# Designing an antibody Fv against a Rhodococcus cupin protein

The target is the (S)-ureidoglycine aminohydrolase cupin domain-containing protein from Rhodococcus.

Target sequence: MTGPAAGVVAWESGPHIEARTADLDYHRLPDEQVIGDSVPMVGERVLGDFAGVTVGVWEIEPSVSSDVEIDEVFVVLSGDATVQFDDGTPDLELGPGSVVHVRSGQKTRWIVRDTLRKIFIAAPAT

Starting Fv, numbered sequentially along each chain: VH: EVQLQESGTELVKPGASVKISCKASGYFSTRDYIHWVKQRPEQGLEWIGYIRPGNGVTKYNEKFKVKATLTADQSSSTAYMQLNSLTSEDSAVYFCKRSIDEFIKFDYWGQGTTLTVSS VL: DIELTQSPSSLSASLGGKVTITCKASQDIYDLLGWYQHKPGKGPRLLIHYASRLQPGIPSRFRGSGSGRDYSFSISNLEGGDIATYYCLQYFSGRTFGGGTKLEIK

Here is the predicted structure of the unmutated complex.
Amino acid sequence: MTGPAAGVVAWESGPHIEARTADLDYHRLPDEQVIGDSVPMVGERVLGDFAGVTVGVWEIEPSVSSDVEIDEVFVVLSGDATVQFDDGTPDLELGPGSVVHVRSGQKTRWIVRDTLRKIFIAAPAT
Amino acid sequence: EVQLQESGTELVKPGASVKISCKASGYFSTRDYIHWVKQRPEQGLEWIGYIRPGNGVTKYNEKFKVKATLTADQSSSTAYMQLNSLTSEDSAVYFCKRSIDEFIKFDYWGQGTTLTVSS
Amino acid sequence: DIELTQSPSSLSASLGGKVTITCKASQDIYDLLGWYQHKPGKGPRLLIHYASRLQPGIPSRFRGSGSGRDYSFSISNLEGGDIATYYCLQYFSGRTFGGGTKLEIK
């Protein structure tokens, strides 16, 4: 007997949430991702699953950080940042309305100059 | 318009402690940082540290880690810096400044508090 | 600790002229550098942040440039109101002011 699919997140409420101002759950960025000594808070809220992907809202305070990306599309709602890539991909300049596809395994450096808030649409972890 | 009002001029004896206040004209937000800066004419400006009034988190310049203690009171919209074991080297003008977020955005300064340490 | 070496420590220039001040960091600070103007009896005023971005209301005759460890600040069309001490500030890791540059106008 199989139960419900693992990792499925039901939507918390009706068909609408205001992503620009939604309350998020905050935590400190893990120390291993911090470049320099300014540890930012990261806000995160999973809204739910849709068509095999997870949809949520994410934000980070001004900081310099590194990451290893997952397969994700995101839409920037507010903020100002540069994303640098180790693989020769040209730097991205992010602002409101930026739509970006990052691929699993890309190594990035994020230089966030104004609190960056984005909607993310991410493939499930495997 | 955000305004920061510091306590006035202080004259204190060596070995004493002093607590300098910095009152904001509105409530502190969760994004506020209150920094403290020391100014002596021949040494220029030195950053002492900051406090986030929303959660009490502090960061200090290592040089001032023992000398200064930063606190804040959300209900009175006031940040404080206590300076301990005062010597003549502590005679300076002390500024508070408010910024939004960790970095240098929306930069507002108090008028300065002149501290004189003399026997 | 990140050190900032600011040069020169003082300078004198004519009204309408141009001056340039440099600031060198002991390591890469990712353009997280500001420039302050400080006049006696007032709190310092932020002119430029992120190395080259003017604060709102600051005239474009103030300019910042540079990257990595090497940064420059210039004032063109000098006015009497520009008499001040100028400081760079790094805010990548902790906070460090440069030693300051006292500007006099003849």

Nothing here is measured in a lab: all structures and outcomes are computed predictions.

## 1. Is heavy-chain F103L tolerated without loss of predicted affinity?

Result: No, predicted affinity falls. In the starting design, our first reference, this CDR-H3 phenylalanine rests against target P62 and S63. Leucine gives no reliable pose, which suggests that a hydrophobic side chain without the flat ring is not enough.

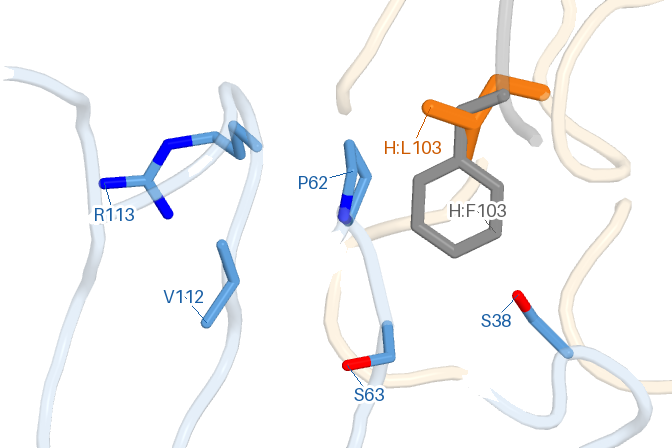
Heavy-chain F103L near target P62 and S63, with the old side chain gray, the new one orange and target residues blue. Throughout, dashed lines are the polar contacts of just the one model drawn; the discussion ignores those that don't recur across predictions.

## 2. What does heavy-chain F103S do to the modelled strength of the complex?

Result: It weakens the modelled complex, and the pose is again uncertain. Small, polar serine probably cannot cover target P62 and S63 as the ring does.

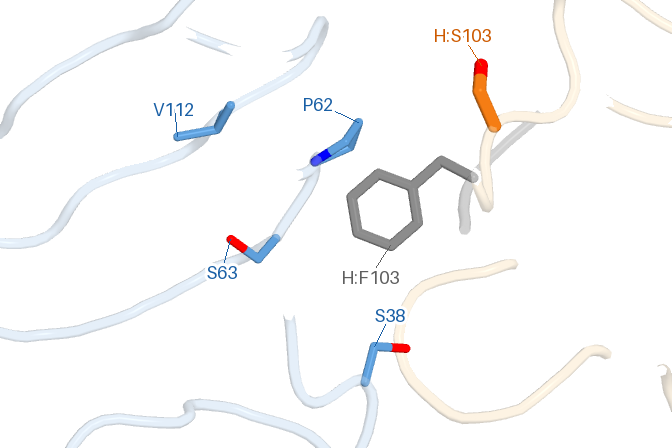
Heavy-chain F103S, laid onto the reference pose, near target P62 and S63.

## 3. Light-chain G94P: keep or toss, for predicted binding?

Result: Toss; predicted binding worsens. The backbone of this CDR-L3 glycine hydrogen-bonds to target D37. Proline has no backbone NH to donate and restricts the loop, either of which could explain why no dependable pose emerges.

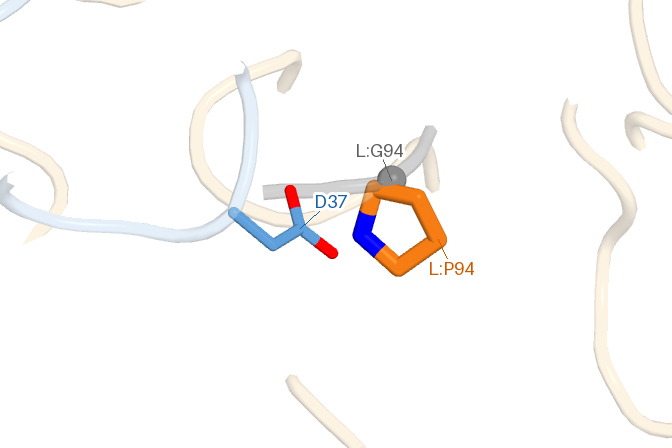
Light-chain G94P, laid onto the reference pose, near target D37.

## 4. Would you expect light-chain G94R to help this binder engage the target?

Result: No, it is predicted to hinder engagement. Arginine could in principle pair with target D37, yet the binder has no well-defined placement. Taken with proline, this suggests that the position needs glycine's small size or backbone freedom.

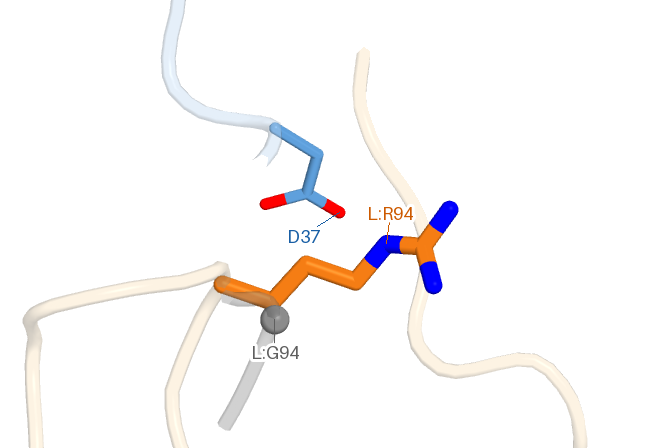
Light-chain G94R near target D37.

## 5. Is light-chain F92L a predicted gain-of-affinity replacement?

Result: Yes, predicted affinity improves greatly, and this becomes the reference. Like phenylalanine, leucine in this CDR-L3 position packs against target I35, G36 and V64. It adds a backbone-to-backbone hydrogen bond with target D37, while light-chain L32 reaches target V64.

The smaller side chain may seat the loop better on this nonpolar patch. The gain comes despite lost hydrogen bonds from heavy-chain E102 to target S38 and from light-chain Y50 to the target R113 backbone.

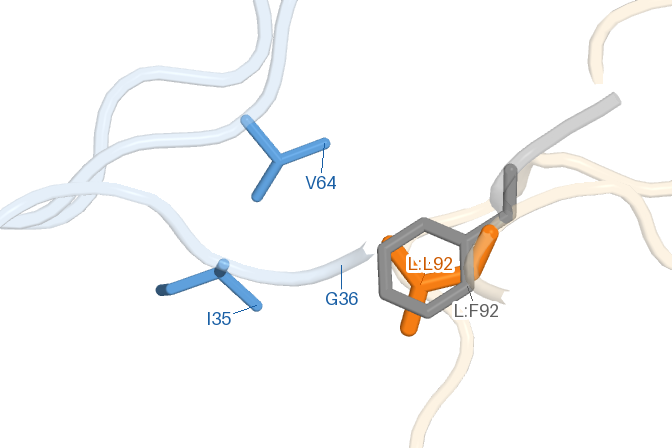
Light-chain F92L near target I35, G36 and V64.

## 6. Is light-chain Y50N tolerated without loss of predicted affinity?

Result: No, predicted affinity drops sharply. Asparagine in this CDR-L2 position still touches target R113, but light-chain R53 stops packing against that residue. Tyrosine's broad ring probably supports the arginine in a way a short amide cannot. A new contact between heavy-chain E102 and target S38 does not compensate.

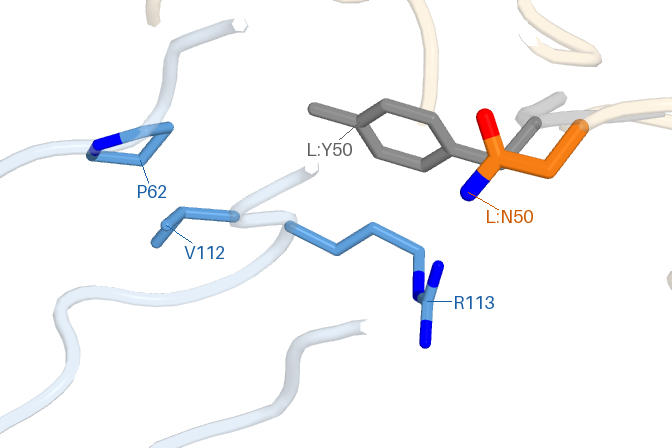
Light-chain Y50N near target P62, V112 and R113.

## 7. What does heavy-chain E102V do to the modelled strength of the complex?

Result: It strengthens the modelled complex, so the reference now carries this replacement too. The CDR-H3 glutamate has no stable target contact, whereas valine nestles against target S38 and P62. A compact nonpolar group plausibly suits the proline ring better than an unpaired charge does.

Light-chain Y50 regains its hydrogen bond to the target R113 backbone, although the light-chain L32 packing and L92 backbone bond gained in step 5 fade.

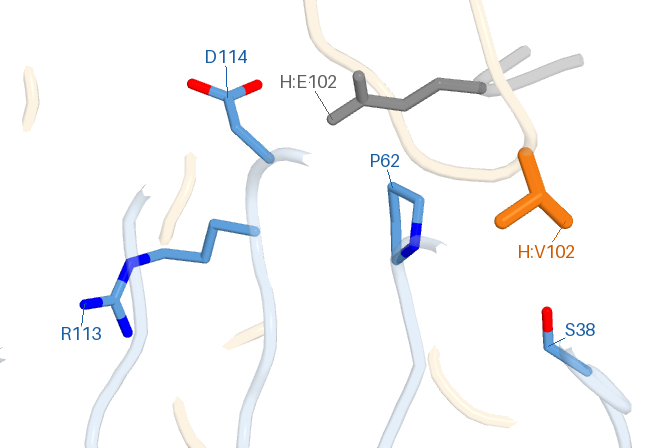
Heavy-chain E102V near target S38 and P62.

## 8. Light-chain Y30Q: keep or toss, for predicted binding?

Result: Toss; predicted binding is much worse. In the reference, this CDR-L1 tyrosine spans target I35, V64, R109 and I111. Glutamine yields no trustworthy pose, probably because it lacks a broad ring to cover this largely hydrophobic surface.

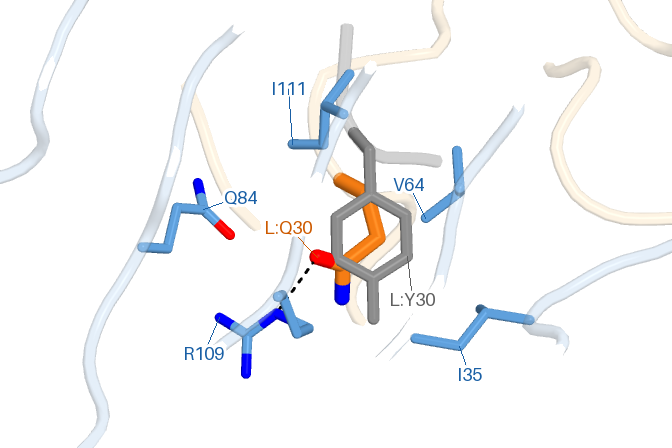
Light-chain Y30Q near target I35, V64, R109 and I111.

## 9. Would you expect light-chain L32Q to help this binder engage the target?

Result: No, it is expected to hinder engagement. The CDR-L1 leucine only grazes target V64, while glutamine packs against it and the light-chain L92 backbone bond to target D37 returns. These contacts do not explain the loss, though a polar amide beside valine may be costly to bury.

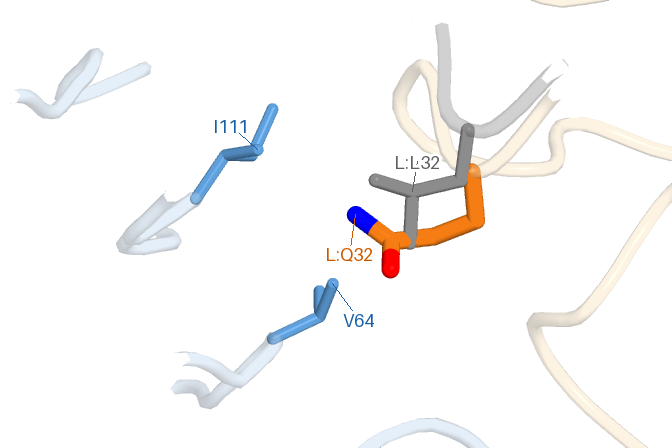
Light-chain L32Q near target V64 and I111.

## 10. Is heavy-chain K105H a predicted gain-of-affinity replacement?

Result: No, it reduces predicted affinity. The CDR-H3 lysine forms a salt bridge with target D114, which the shorter, mostly neutral histidine does not replace. That is the likely cost, along with lost contacts from heavy-chain F103 to target S63 and from light-chain Y50 to the target R113 backbone. The light-chain L32 packing and L92 backbone bond return without making up for it.

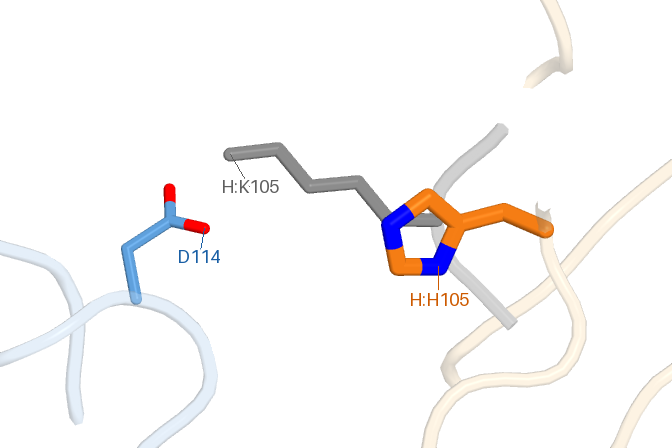
Heavy-chain K105H near target D114.

## 11. Is heavy-chain I104G tolerated without loss of predicted affinity?

Result: Yes, predicted affinity even improves, making this the new reference. Neither residue at this CDR-H3 position contacts the target consistently, and light-chain S93 loses its hydrogen bond to target D37, so the contacts leave the gain unexplained. Glycine may let the loop adopt a more favorable shape.

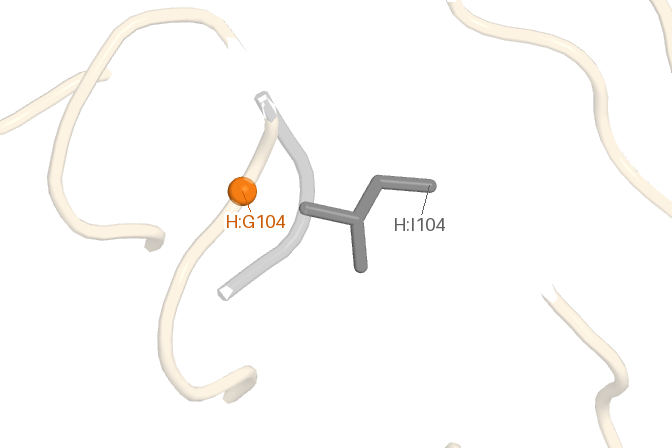
Heavy-chain I104G, with no target residue close enough to be drawn.

## 12. What does light-chain L92F do to the modelled strength of the complex?

Result: It weakens the modelled complex. The restored phenylalanine touches the same target residues as leucine: I35, G36 and V64. Light-chain S93 recovers its bond to target D37, but heavy-chain V102 loses contact with target S38. As in step 5, leucine appears to fit better.

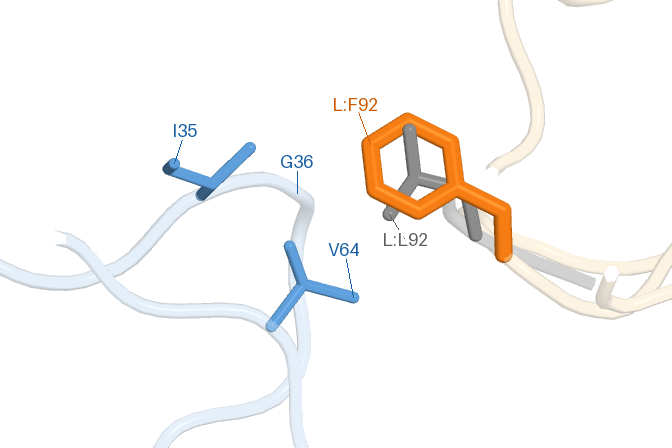
Light-chain L92F near target I35, G36 and V64.

## 13. Light-chain L92N: keep or toss, for predicted binding?

Result: Toss; predicted binding falls steeply, with no reliable pose. Asparagine is close to leucine in size but polar, so the patch at target I35, G36 and V64 seems to need hydrophobicity as well as fit.

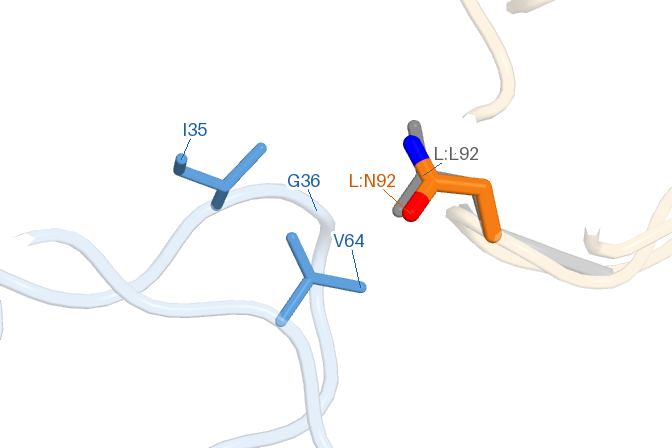
Light-chain L92N, laid onto the reference pose, near target I35, G36 and V64.

## 14. Would you expect light-chain Y30N to help this binder engage the target?

Result: No, it is predicted to hinder engagement severely. Asparagine still touches target V64 and I111, but loses target I35 and trades packing on target R109 for a hydrogen bond. Light-chain D28 gains a salt bridge to target R109, and the light-chain L32 packing and L92 backbone bond reappear. Even together, these apparently cannot replace the ring's coverage.

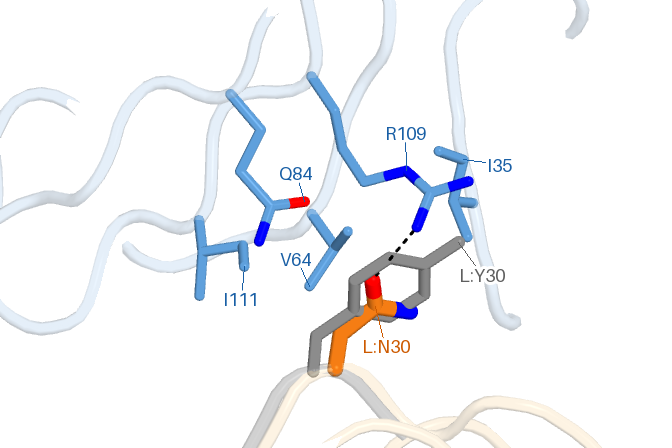
Light-chain Y30N near target I35, V64, R109 and I111.

## 15. Is heavy-chain V102T a predicted gain-of-affinity replacement?

Result: No, predicted affinity declines. Threonine keeps valine's contacts with target S38 and P62 and adds a hydrogen bond to that serine, while the light-chain L92 backbone bond returns. The contacts alone do not account for the decline. Perhaps the hydroxyl gives up more in leaving water than it recovers here.

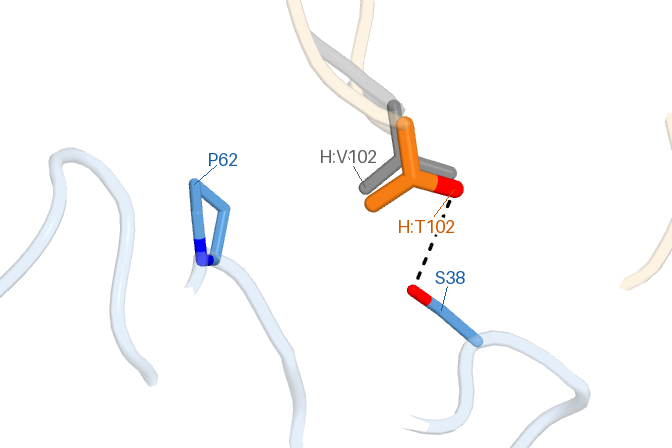
Heavy-chain V102T near target S38 and P62.

## 16. Is heavy-chain F103Y tolerated without loss of predicted affinity?

Result: Yes, with predicted affinity about unchanged, so the reference keeps phenylalanine. Tyrosine preserves the packing on target P62 and S63 and adds a hydrogen bond to the target V64 backbone. The light-chain L92 backbone bond returns, while heavy-chain D101 loses contact with target P62. Alongside steps 1 and 2, this points to the aromatic ring as the important feature.

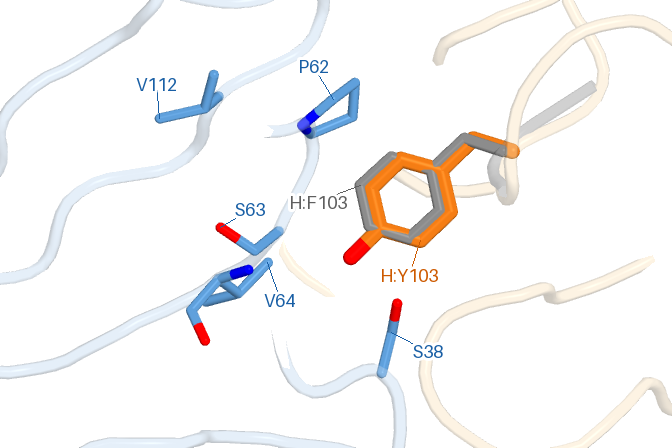
Heavy-chain F103Y near target P62, S63 and V64.

## 17. What does heavy-chain V102L do to the modelled strength of the complex?

Result: It weakens the modelled complex. Leucine keeps the contact with target S38 but loses target P62. Both side chains are hydrophobic, so valine's shorter shape, branched near the backbone, is the likely advantage.

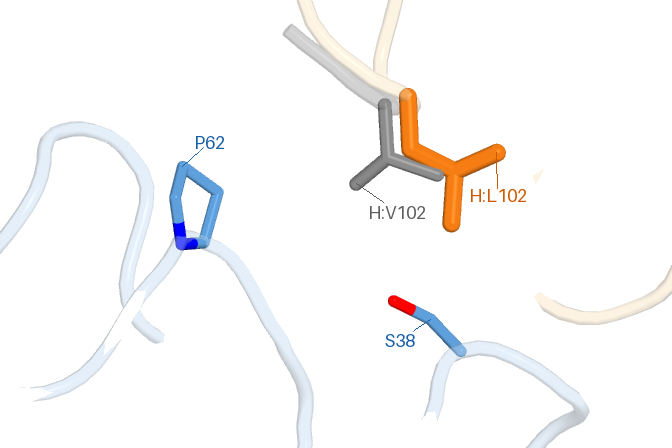
Heavy-chain V102L near target S38 and P62.

## What does this target want from a binder?

The best design is the reference from step 11, carrying light-chain F92L and heavy-chain E102V and I104G. It has a confidently modelled interface and is predicted to bind far better than the starting design.

Final sequence: VH: EVQLQESGTELVKPGASVKISCKASGYFSTRDYIHWVKQRPEQGLEWIGYIRPGNGVTKYNEKFKVKATLTADQSSSTAYMQLNSLTSEDSAVYFCKRSIDVFGKFDYWGQGTTLTVSS VL: DIELTQSPSSLSASLGGKVTITCKASQDIYDLLGWYQHKPGKGPRLLIHYASRLQPGIPSRFRGSGSGRDYSFSISNLEGGDIATYYCLQYLSGRTFGGGTKLEIK

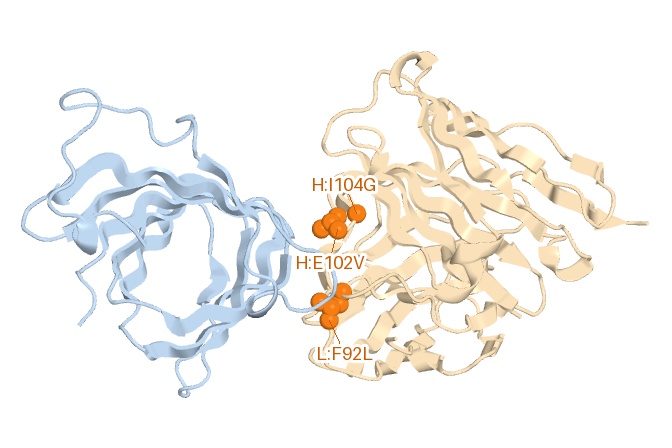
The final complex, with the target pale blue, the binder pale orange and the side chains that differ from the start as orange spheres.

The predictions favor well-fitted nonpolar coverage of two target patches. Around target I35, V64 and I111, that means tyrosine at light-chain 30 and leucine at light-chain 92, with leucine also preferred to glutamine at light-chain 32. Around target S38, P62 and S63, it means valine at heavy-chain 102 and phenylalanine or tyrosine at heavy-chain 103.

They also favor tyrosine at light-chain 50 against target R113, lysine at heavy-chain 105 opposite target D114, and glycine at both light-chain 94, beside target D37, and heavy-chain 104. Salt bridges from heavy-chain K59 to target D37 and from light-chain R53 to target D80 are present in the final model, but no step tests them.

The predictions argue against removing these aromatic rings, putting polar side chains in place of the nonpolar ones, or adding bulk at light-chain 92 and 94 or heavy-chain 102. Extra hydrogen bonds are a poor guide here, since several designs gain them and are still predicted to bind worse.